# An antibody Fv against a NifU-family Fe-S cluster assembly protein

A tyrosine on a glutamate-bearing helix was the only aromatic residue at this binding site. It belonged to the target, a SUF system NifU family Fe-S cluster assembly protein from a Candidatus Woesearchaeota archaeon. Every structure and binding effect described here was predicted by computation, and none was measured.

Target sequence: MKTETIKESIDPNQIGEGPLTEEQQIYKENILDHYRNPHHKGTLSNATFTHTEHNPLCGDVITMHLMIKNNQITDVKFDGHGCTISQASASMLTDKLQEMTLDKIKKITRDEIMEMIGVPLGPVRSRCALLALRTVIKGLENLQ

Starting antibody Fv: VH: EVQLQQSGTVLARPGASVKMSCEASGYTFTKYRMHWVKQRPGQGLEWIGAINPENGLTSYIQKFKGKAKLTAVTSTTSVYMELSSLTNEDSAVYYCTLAENMALLLYWGQGTLVTVSA VL: EIVLTQSPVTLSVTPGDSVSLSCRASRDVLKFFHWFQQTSHESPRLLIKYASMSVSGIPSRFSGSGSGTDFTLSINSVETEDFGMYFCQQHGGGTVTFGGGTKLEIK

Computed backbone of the complex, before any changes:
Amino acid sequence: MKTETIKESIDPNQIGEGPLTEEQQIYKENILDHYRNPHHKGTLSNATFTHTEHNPLCGDVITMHLMIKNNQITDVKFDGHGCTISQASASMLTDKLQEMTLDKIKKITRDEIMEMIGVPLGPVRSRCALLALRTVIKGLENLQ
Amino acid sequence: EVQLQQSGTVLARPGASVKMSCEASGYTFTKYRMHWVKQRPGQGLEWIGAINPENGLTSYIQKFKGKAKLTAVTSTTSVYMELSSLTNEDSAVYYCTLAENMALLLYWGQGTLVTVSA
Amino acid sequence: EIVLTQSPVTLSVTPGDSVSLSCRASRDVLKFFHWFQQTSHESPRLLIKYASMSVSGIPSRFSGSGSGTDFTLSINSVETEDFGMYFCQQHGGGTVTFGGGTKLEIK
């Protein structure tokens, strides 16, 4: 039985669990770059759908805006706030979604998201990494 | 030992389609993405796209969207590329290459020569 | 789409010379950048990964440097088997692109 009540200060350069390999340090830099210079951040006023999910444990919020035509993504934006991992993952996901068909989006796996991240994550941070994908999937389930 | 064995030379007419194969061995087939690269004679390398054999997801560079189609068959550990509406510009050697970590192109097949002539 | 511009297009050297090949990306690719060699009648082979990391089985005379947009491949004391084409590759922009290549040829 061990109680942890202290959340340590966020070091923007401390990403991933434990020491990182030289390769993983490169992926850490990619995460920081996506956090500082996000791809496709914003809103789409004429989106086919807009959907928001939160991670209540850490307060992360991701909103996804998708424009869909002929069963295919034609534009995507993300908005929200949260930890480095959730924001970077959303930014990377918007790149991945470009021109993807809806059937293919449903096939995106947890492992593909973790590969994009490229550093080892614990259970809490893994949920941050998956928030954007969950937002897209939930939004698609609501679409008639 | 990782091996990528590609299908043999193809002679095709303009307007036809061609389907070539890349048979993989020596690793867990569904764990790694397969990429395809075009090289015209005396020219540089041109990335076509990639497929994840686990889920069939593909990505293509814009030039090859609608031109190339990648598929994977896990039972034979093979990836296929189909090129449609062939023109003389499609005459090239086509490589399959195995990626580590998204697009680190570590192992290369021997290439498939496609020649398109009237 | 990220464009990779290699220079020089051709580099003529004598075996034993040390040389540097340049590749410039049109946009920041961090270190998602690799170097390949293609000698005649063979498939390309990976020389340097992630801009500067060594690859198993590649002679130590090959080294790489750079990050972001400016990358260099160095060959210390060129050997006769080194003549051929050299290509840079990036995947930091969502898709893969290659540079146009540098031909290393005997003077």

Numbering runs sequentially along each chain, and residues labelled heavy or light belong to the antibody. At the start, the light chain lay against the target helix spanning Glu22 to Asp33, while the heavy chain mainly covered target Lys104 to Glu115. Each variant was built on and compared with the baseline, the best design up to that point.

## The helix around target Tyr27

Applied to this binder, light Tyr50Trp was predicted to be neutral for binding. The CDR-L2 tyrosine had hydrogen-bonded to target Glu23 and packed against Glu23 and Ile26. Tryptophan, also an aromatic hydrogen-bond donor, did the same and reached target Tyr27. Light Lys49 gained a salt bridge to Glu23 while heavy Asn101 lost its hydrogen bond there, so gains and losses may have cancelled. Tyrosine stayed.

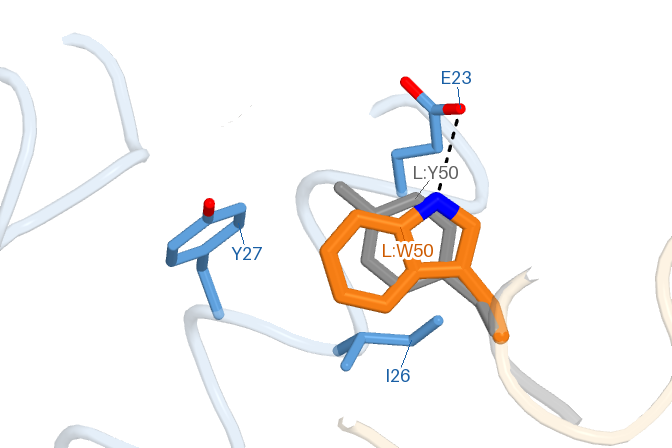
Light Tyr50Trp beside target Glu23, Ile26 and Tyr27, with the old side chain gray, the new one orange and target residues blue. These views use one predicted model apiece and draw its polar contacts as dashes; a bond that most other predictions lack is treated as absent in the text.

Modelling suggested that heavy Asn101Ile with light Phe32Trp greatly loosened binding. Heavy Asn101 in CDR-H3 had hydrogen-bonded to target Glu23, and light Phe32 in CDR-L1 had rested on target Ile26, Tyr27 and Asn30. The variant could not be placed reliably and was dropped. Losing a polar partner or crowding the helix could each have been responsible.

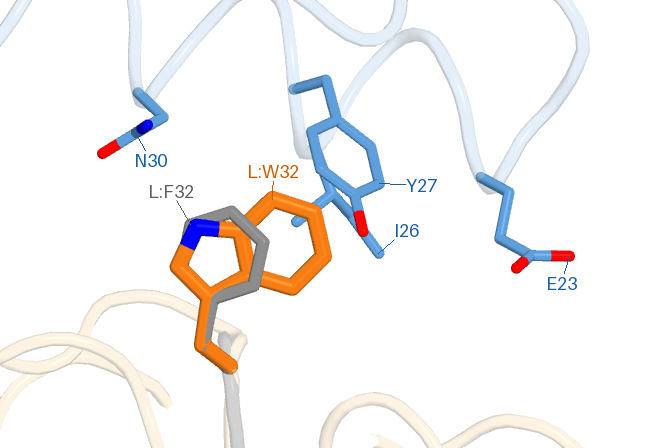
Light Phe32Trp, overlaid on the earlier design's pose, with target Glu23, Ile26, Tyr27 and Asn30.

## The CDRs around both target patches

The heavy Gly56Asp variant looked like a better binder than the baseline in the prediction. Neither residue at this CDR-H2 position held a steady target contact, and light Tyr50 lost its hydrogen bond to target Glu23, so the contacts did not explain the gain. Replacing a flexible glycine might have steadied the loop. Heavy Asp56 joined the baseline.

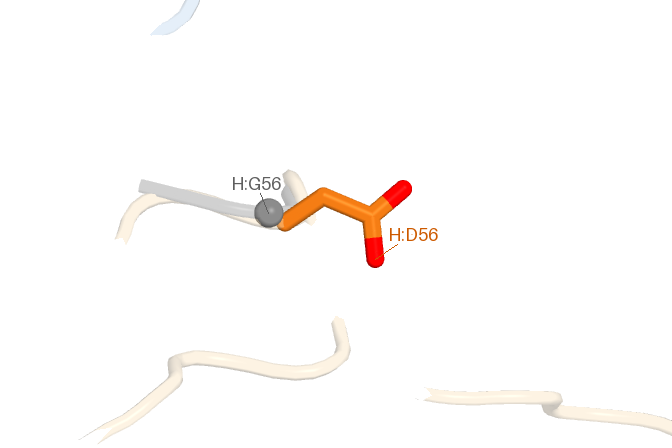
Heavy Gly56Asp, with no target residue near enough to draw.

Per the model, heavy Arg33Glu with light Phe32Trp probably impaired recognition severely. Heavy Arg33 in CDR-H1, though close to the like charge of target Lys96, had formed salt bridges with target Glu112 and Glu115. Glutamate made no steady contact. Light Trp32 kept the phenylalanine's packing and added a hydrogen bond to target Asn30, while several contacts elsewhere shifted. Reversing the charge opposite an acidic patch was the likelier cause, although neither substitution was tested alone. Both were discarded.

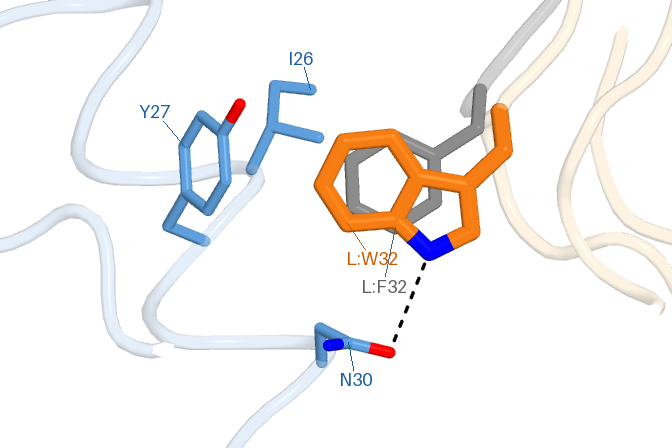
Light Phe32Trp against target Ile26, Tyr27 and Asn30.

With heavy Met102Leu, the binder likely ranked alongside the baseline in predicted binding. Both CDR-H3 residues packed on target Glu115 and hydrogen-bonded to it through their own backbone. Such a bond needs no particular side chain, which may explain why a similarly sized hydrophobic residue served equally well. Methionine was kept.

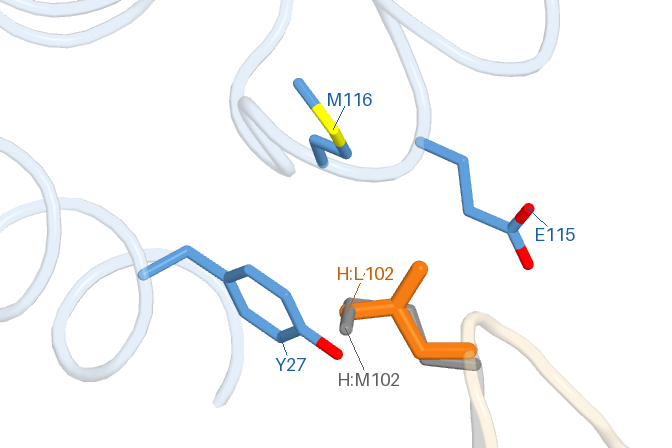
Heavy Met102Leu near target Tyr27, Glu115 and Met116.

Heavy Asn52Asp combined with light Leu30Met was predicted to be highly detrimental to binding. Heavy Asn52 in CDR-H2 had hydrogen-bonded to target Glu112, and light Leu30 in CDR-L1 had leaned on target Asn30. No dependable complex emerged, and the pair was set aside. Aspartate would replace a hydrogen-bond donor with a negative charge beside a glutamate, a plausible cause, but the methionine's share was unknown.

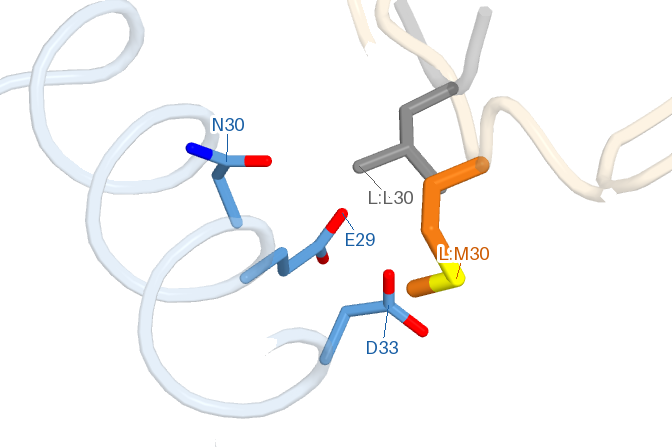
Light Leu30Met near target Glu29, Asn30 and Asp33.

## CDR-H2 and target Lys104 to Glu112

The modelled complex suggested that heavy Leu57Val loosened binding relative to the baseline. Leucine had packed against target Lys104, Lys107 and Ile108, a surface where the lysines' long carbon chains can act as hydrophobic partners. Valine reached only Lys104 and was probably too small to fill the space. Light Tyr50 regained its hydrogen bond to target Glu23, but the baseline stood.

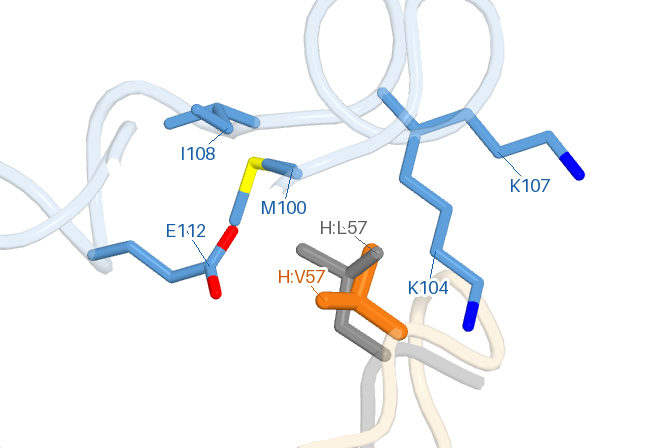
Heavy Leu57Val among target Met100, Lys104, Lys107, Ile108 and Glu112.

The variant with heavy Glu54Gln and heavy Asn55Tyr looked like a far worse binder in the model. Glutamine removed a like-charge approach to target Asp111 and made no steady contact. Heavy Asn55 had hydrogen-bonded to target Glu112 and the backbone of Lys107. Tyrosine instead packed on target Lys107, Thr109 and Glu112 and hydrogen-bonded to Thr109, while heavy Leu57 slipped off target Ile108. The ring may have disrupted a close polar fit, though its effect was not isolated. Neither substitution was retained.

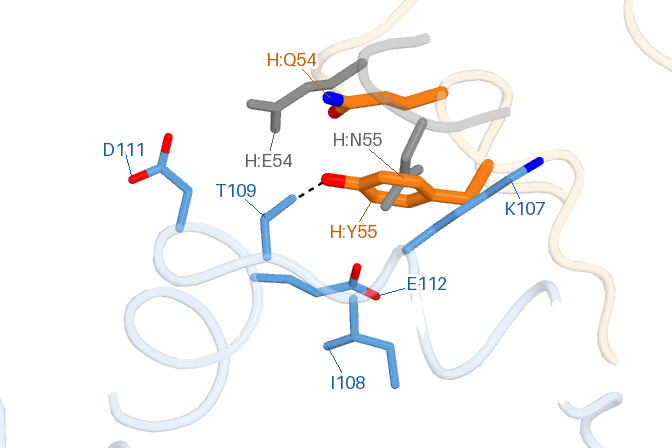
Heavy Asn55Tyr and Glu54Gln with target Lys107, Ile108, Thr109, Asp111 and Glu112.

According to the model, heavy Asn55Asp alone probably did severe harm to recognition. The asparagine's bonds to target Glu112 and the Lys107 backbone gave way to an uncertain binding mode. Aspartate has almost the same shape, but it lacks the amide's donor hydrogens and would repel Glu112, which suggested that this position depended on the amide. Asparagine remained.

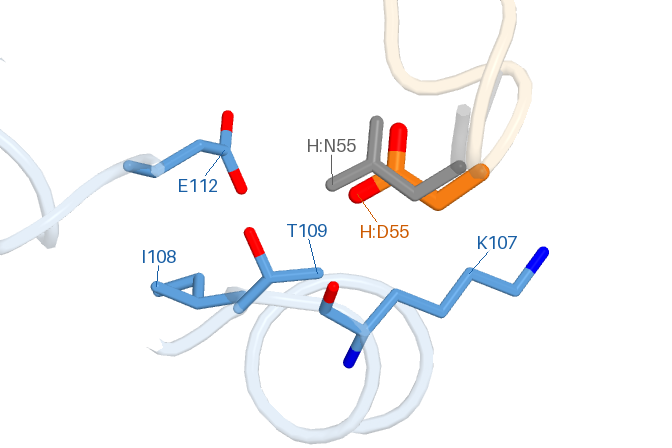
Heavy Asn55Asp, overlaid on the earlier design's pose, with target Lys107, Ile108, Thr109 and Glu112.

With heavy Leu57Ile and light Phe32Pro, the binder likely ranked far below the baseline in predicted binding. The model found no trustworthy arrangement to replace the leucine's packing on target Lys104, Lys107 and Ile108 or the phenylalanine's on Ile26, Tyr27 and Asn30. Proline was the more drastic change, removing an aromatic ring and constraining the backbone, but the pairing left the cause open. The variant was dropped.

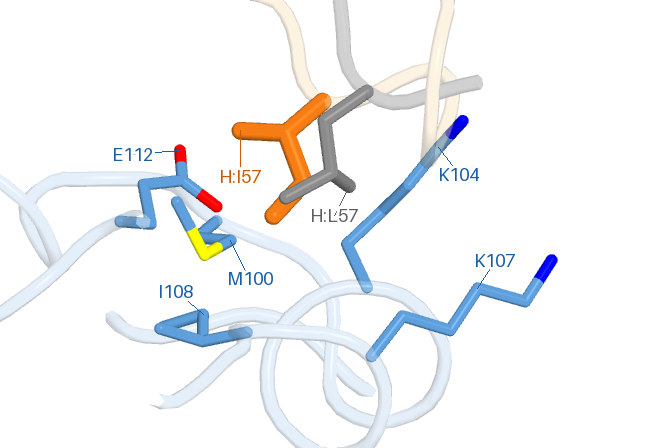
Heavy Leu57Ile among target Met100, Lys104, Lys107, Ile108 and Glu112.

## CDR-H3 and the surrounding loops

Applied to the baseline, heavy Leu104Glu was predicted to be strongly detrimental to binding. This CDR-H3 leucine had only grazed target Glu23, whereas glutamate put a negative charge close to it. Repulsion was the likely cost, showing how a marginal contact position can still matter. Leucine was kept.

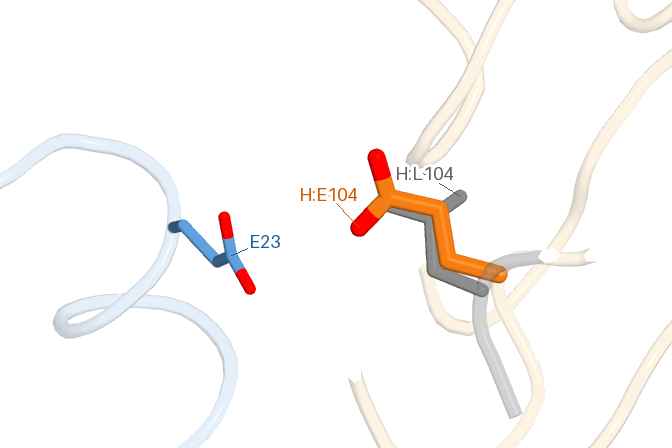
Heavy Leu104Glu beside target Glu23.

Modelling indicated that light Phe32Gln sharply loosened binding. Phenylalanine had covered target Ile26, Tyr27 and Asn30, and with glutamine the antibody had no well-defined placement. A flexible polar side chain probably could not replace the ring's broad hydrophobic face, so phenylalanine stayed.

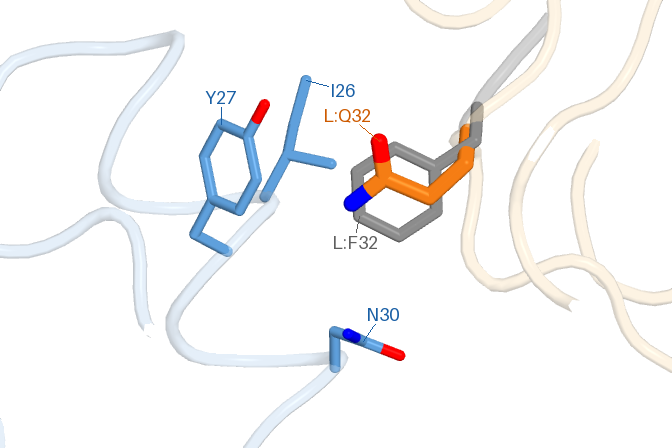
Light Phe32Gln with target Ile26, Tyr27 and Asn30.

The heavy Asn101Lys variant looked like a better binder than the baseline in the model. Asparagine had hydrogen-bonded to target Glu23 and, through its backbone, to target Tyr27. Lysine packed on Tyr27 instead, and light Tyr50 recovered its hydrogen bond to Glu23. A long side chain with a positive tip plausibly suited an aromatic ring flanked by glutamates, although no salt bridge appeared in this structure. Heavy Lys101 was carried forward.

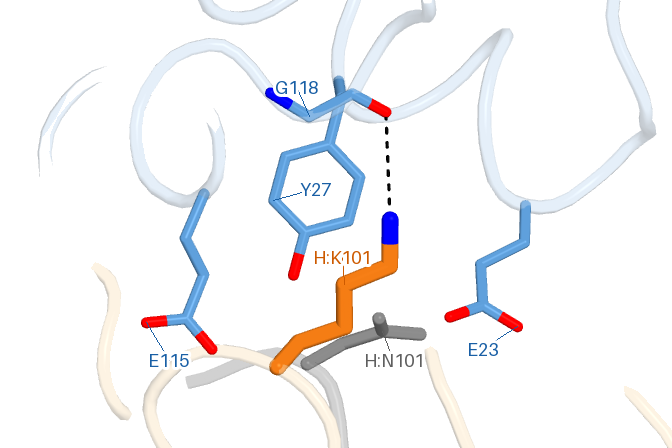
Heavy Asn101Lys among target Glu23, Tyr27, Glu115 and Gly118.

Per the model, heavy Met102Leu on this new baseline probably left recognition unchanged. Methionine now packed on target Glu115 and Met116. Leucine packed on Glu115 and Tyr27 and made a backbone hydrogen bond to Glu115, apparently an even trade. The baseline kept methionine.

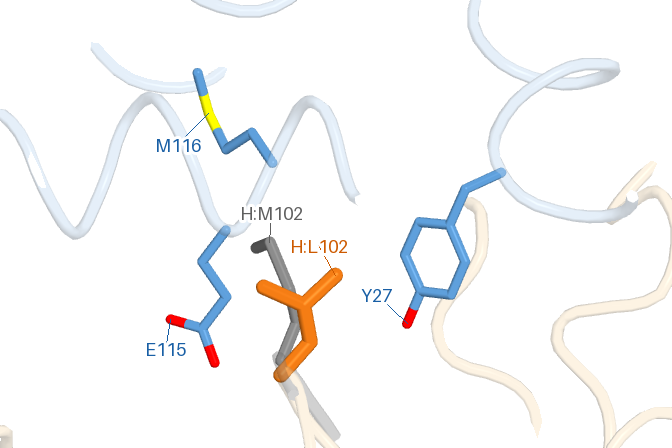
Heavy Met102Leu near target Tyr27, Glu115 and Met116.

With heavy Leu57Ile and heavy Met102Leu together, the binder likely ranked above the baseline in predicted binding. Heavy Ile57 gave up target Lys107 but held Lys104 and, unlike valine, Ile108. Heavy Leu102 kept target Glu115 and lost Met116, while the backbone of heavy Asp56 gained a hydrogen bond to target Lys104. Because Met102Leu alone had appeared neutral, the gain pointed to isoleucine or to the combination, perhaps through better seating of CDR-H2. Both entered the baseline.

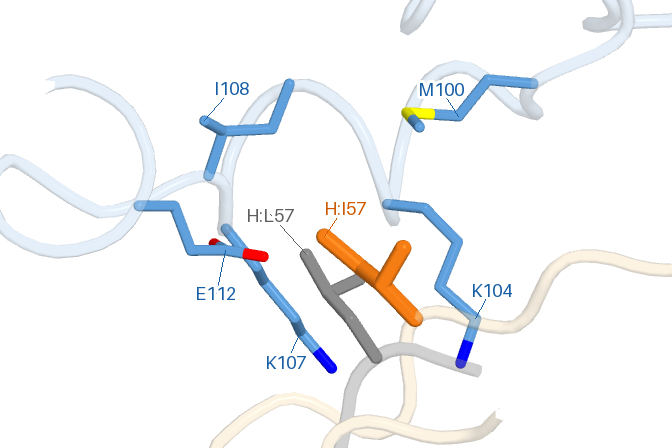
Heavy Leu57Ile among target Met100, Lys104, Lys107, Ile108 and Glu112.

Light Val96Thr was predicted to be neutral for binding. Neither of these similarly shaped residues in CDR-L3 touched the target consistently, so the added hydroxyl presumably had little to act on. Valine was retained.

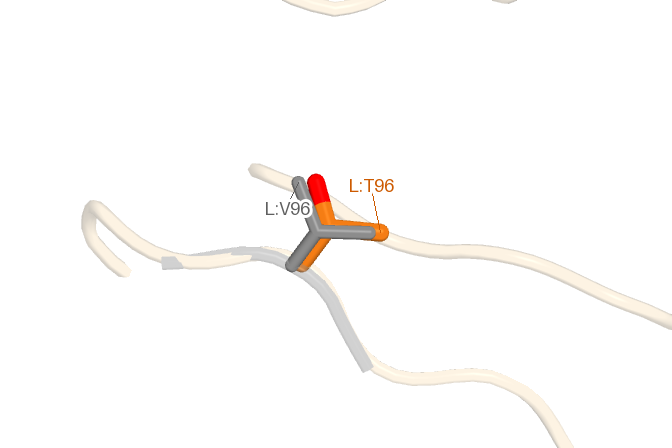
Light Val96Thr, with no target residue near enough to draw.

## The complete interface

The best design carried heavy Gly56Asp, Leu57Ile, Asn101Lys and Met102Leu with the original light chain. It was predicted to bind far better than the starting antibody. In its confidently modelled interface, heavy Lys101 formed a salt bridge with target Glu23.

Final antibody Fv: VH: EVQLQQSGTVLARPGASVKMSCEASGYTFTKYRMHWVKQRPGQGLEWIGAINPENDITSYIQKFKGKAKLTAVTSTTSVYMELSSLTNEDSAVYYCTLAEKLALLLYWGQGTLVTVSA VL: EIVLTQSPVTLSVTPGDSVSLSCRASRDVLKFFHWFQQTSHESPRLLIKYASMSVSGIPSRFSGSGSGTDFTLSINSVETEDFGMYFCQQHGGGTVTFGGGTKLEIK

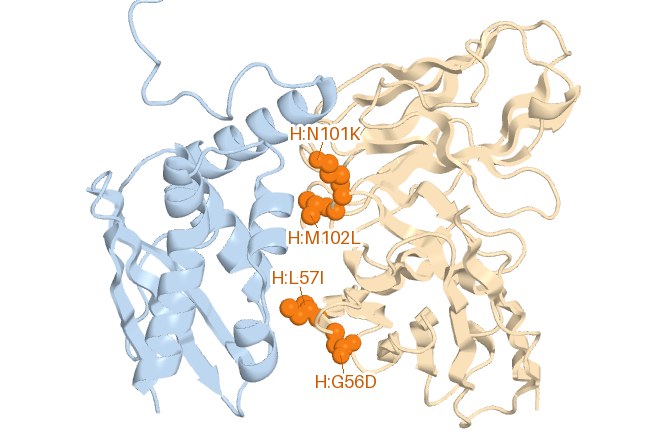
The final complex, with the target pale blue, the antibody pale orange and side chains that differ from the start as orange spheres.

Against the target's Glu22 to Asn30 stretch, the predictions favored aromatic packing: phenylalanine at light 32, and tyrosine or tryptophan at light 50. Target Glu23 suited a positive neighbor, lysine at heavy 101. Opposite target Glu112 and Glu115, the best designs kept arginine at heavy 33 and asparagines at heavy 52 and 55, with methionine or leucine at heavy 102. Heavy 57 needed a hydrophobic side chain large enough to reach target Ile108, and the best version had isoleucine there with aspartate beside it at heavy 56.

The predictions disfavored valine at heavy 57, glutamine at light 32 and, above all, new acidic side chains facing target glutamates. That pattern was clear at heavy 55 and 104, and was suggested by paired substitutions involving heavy 33 and 52.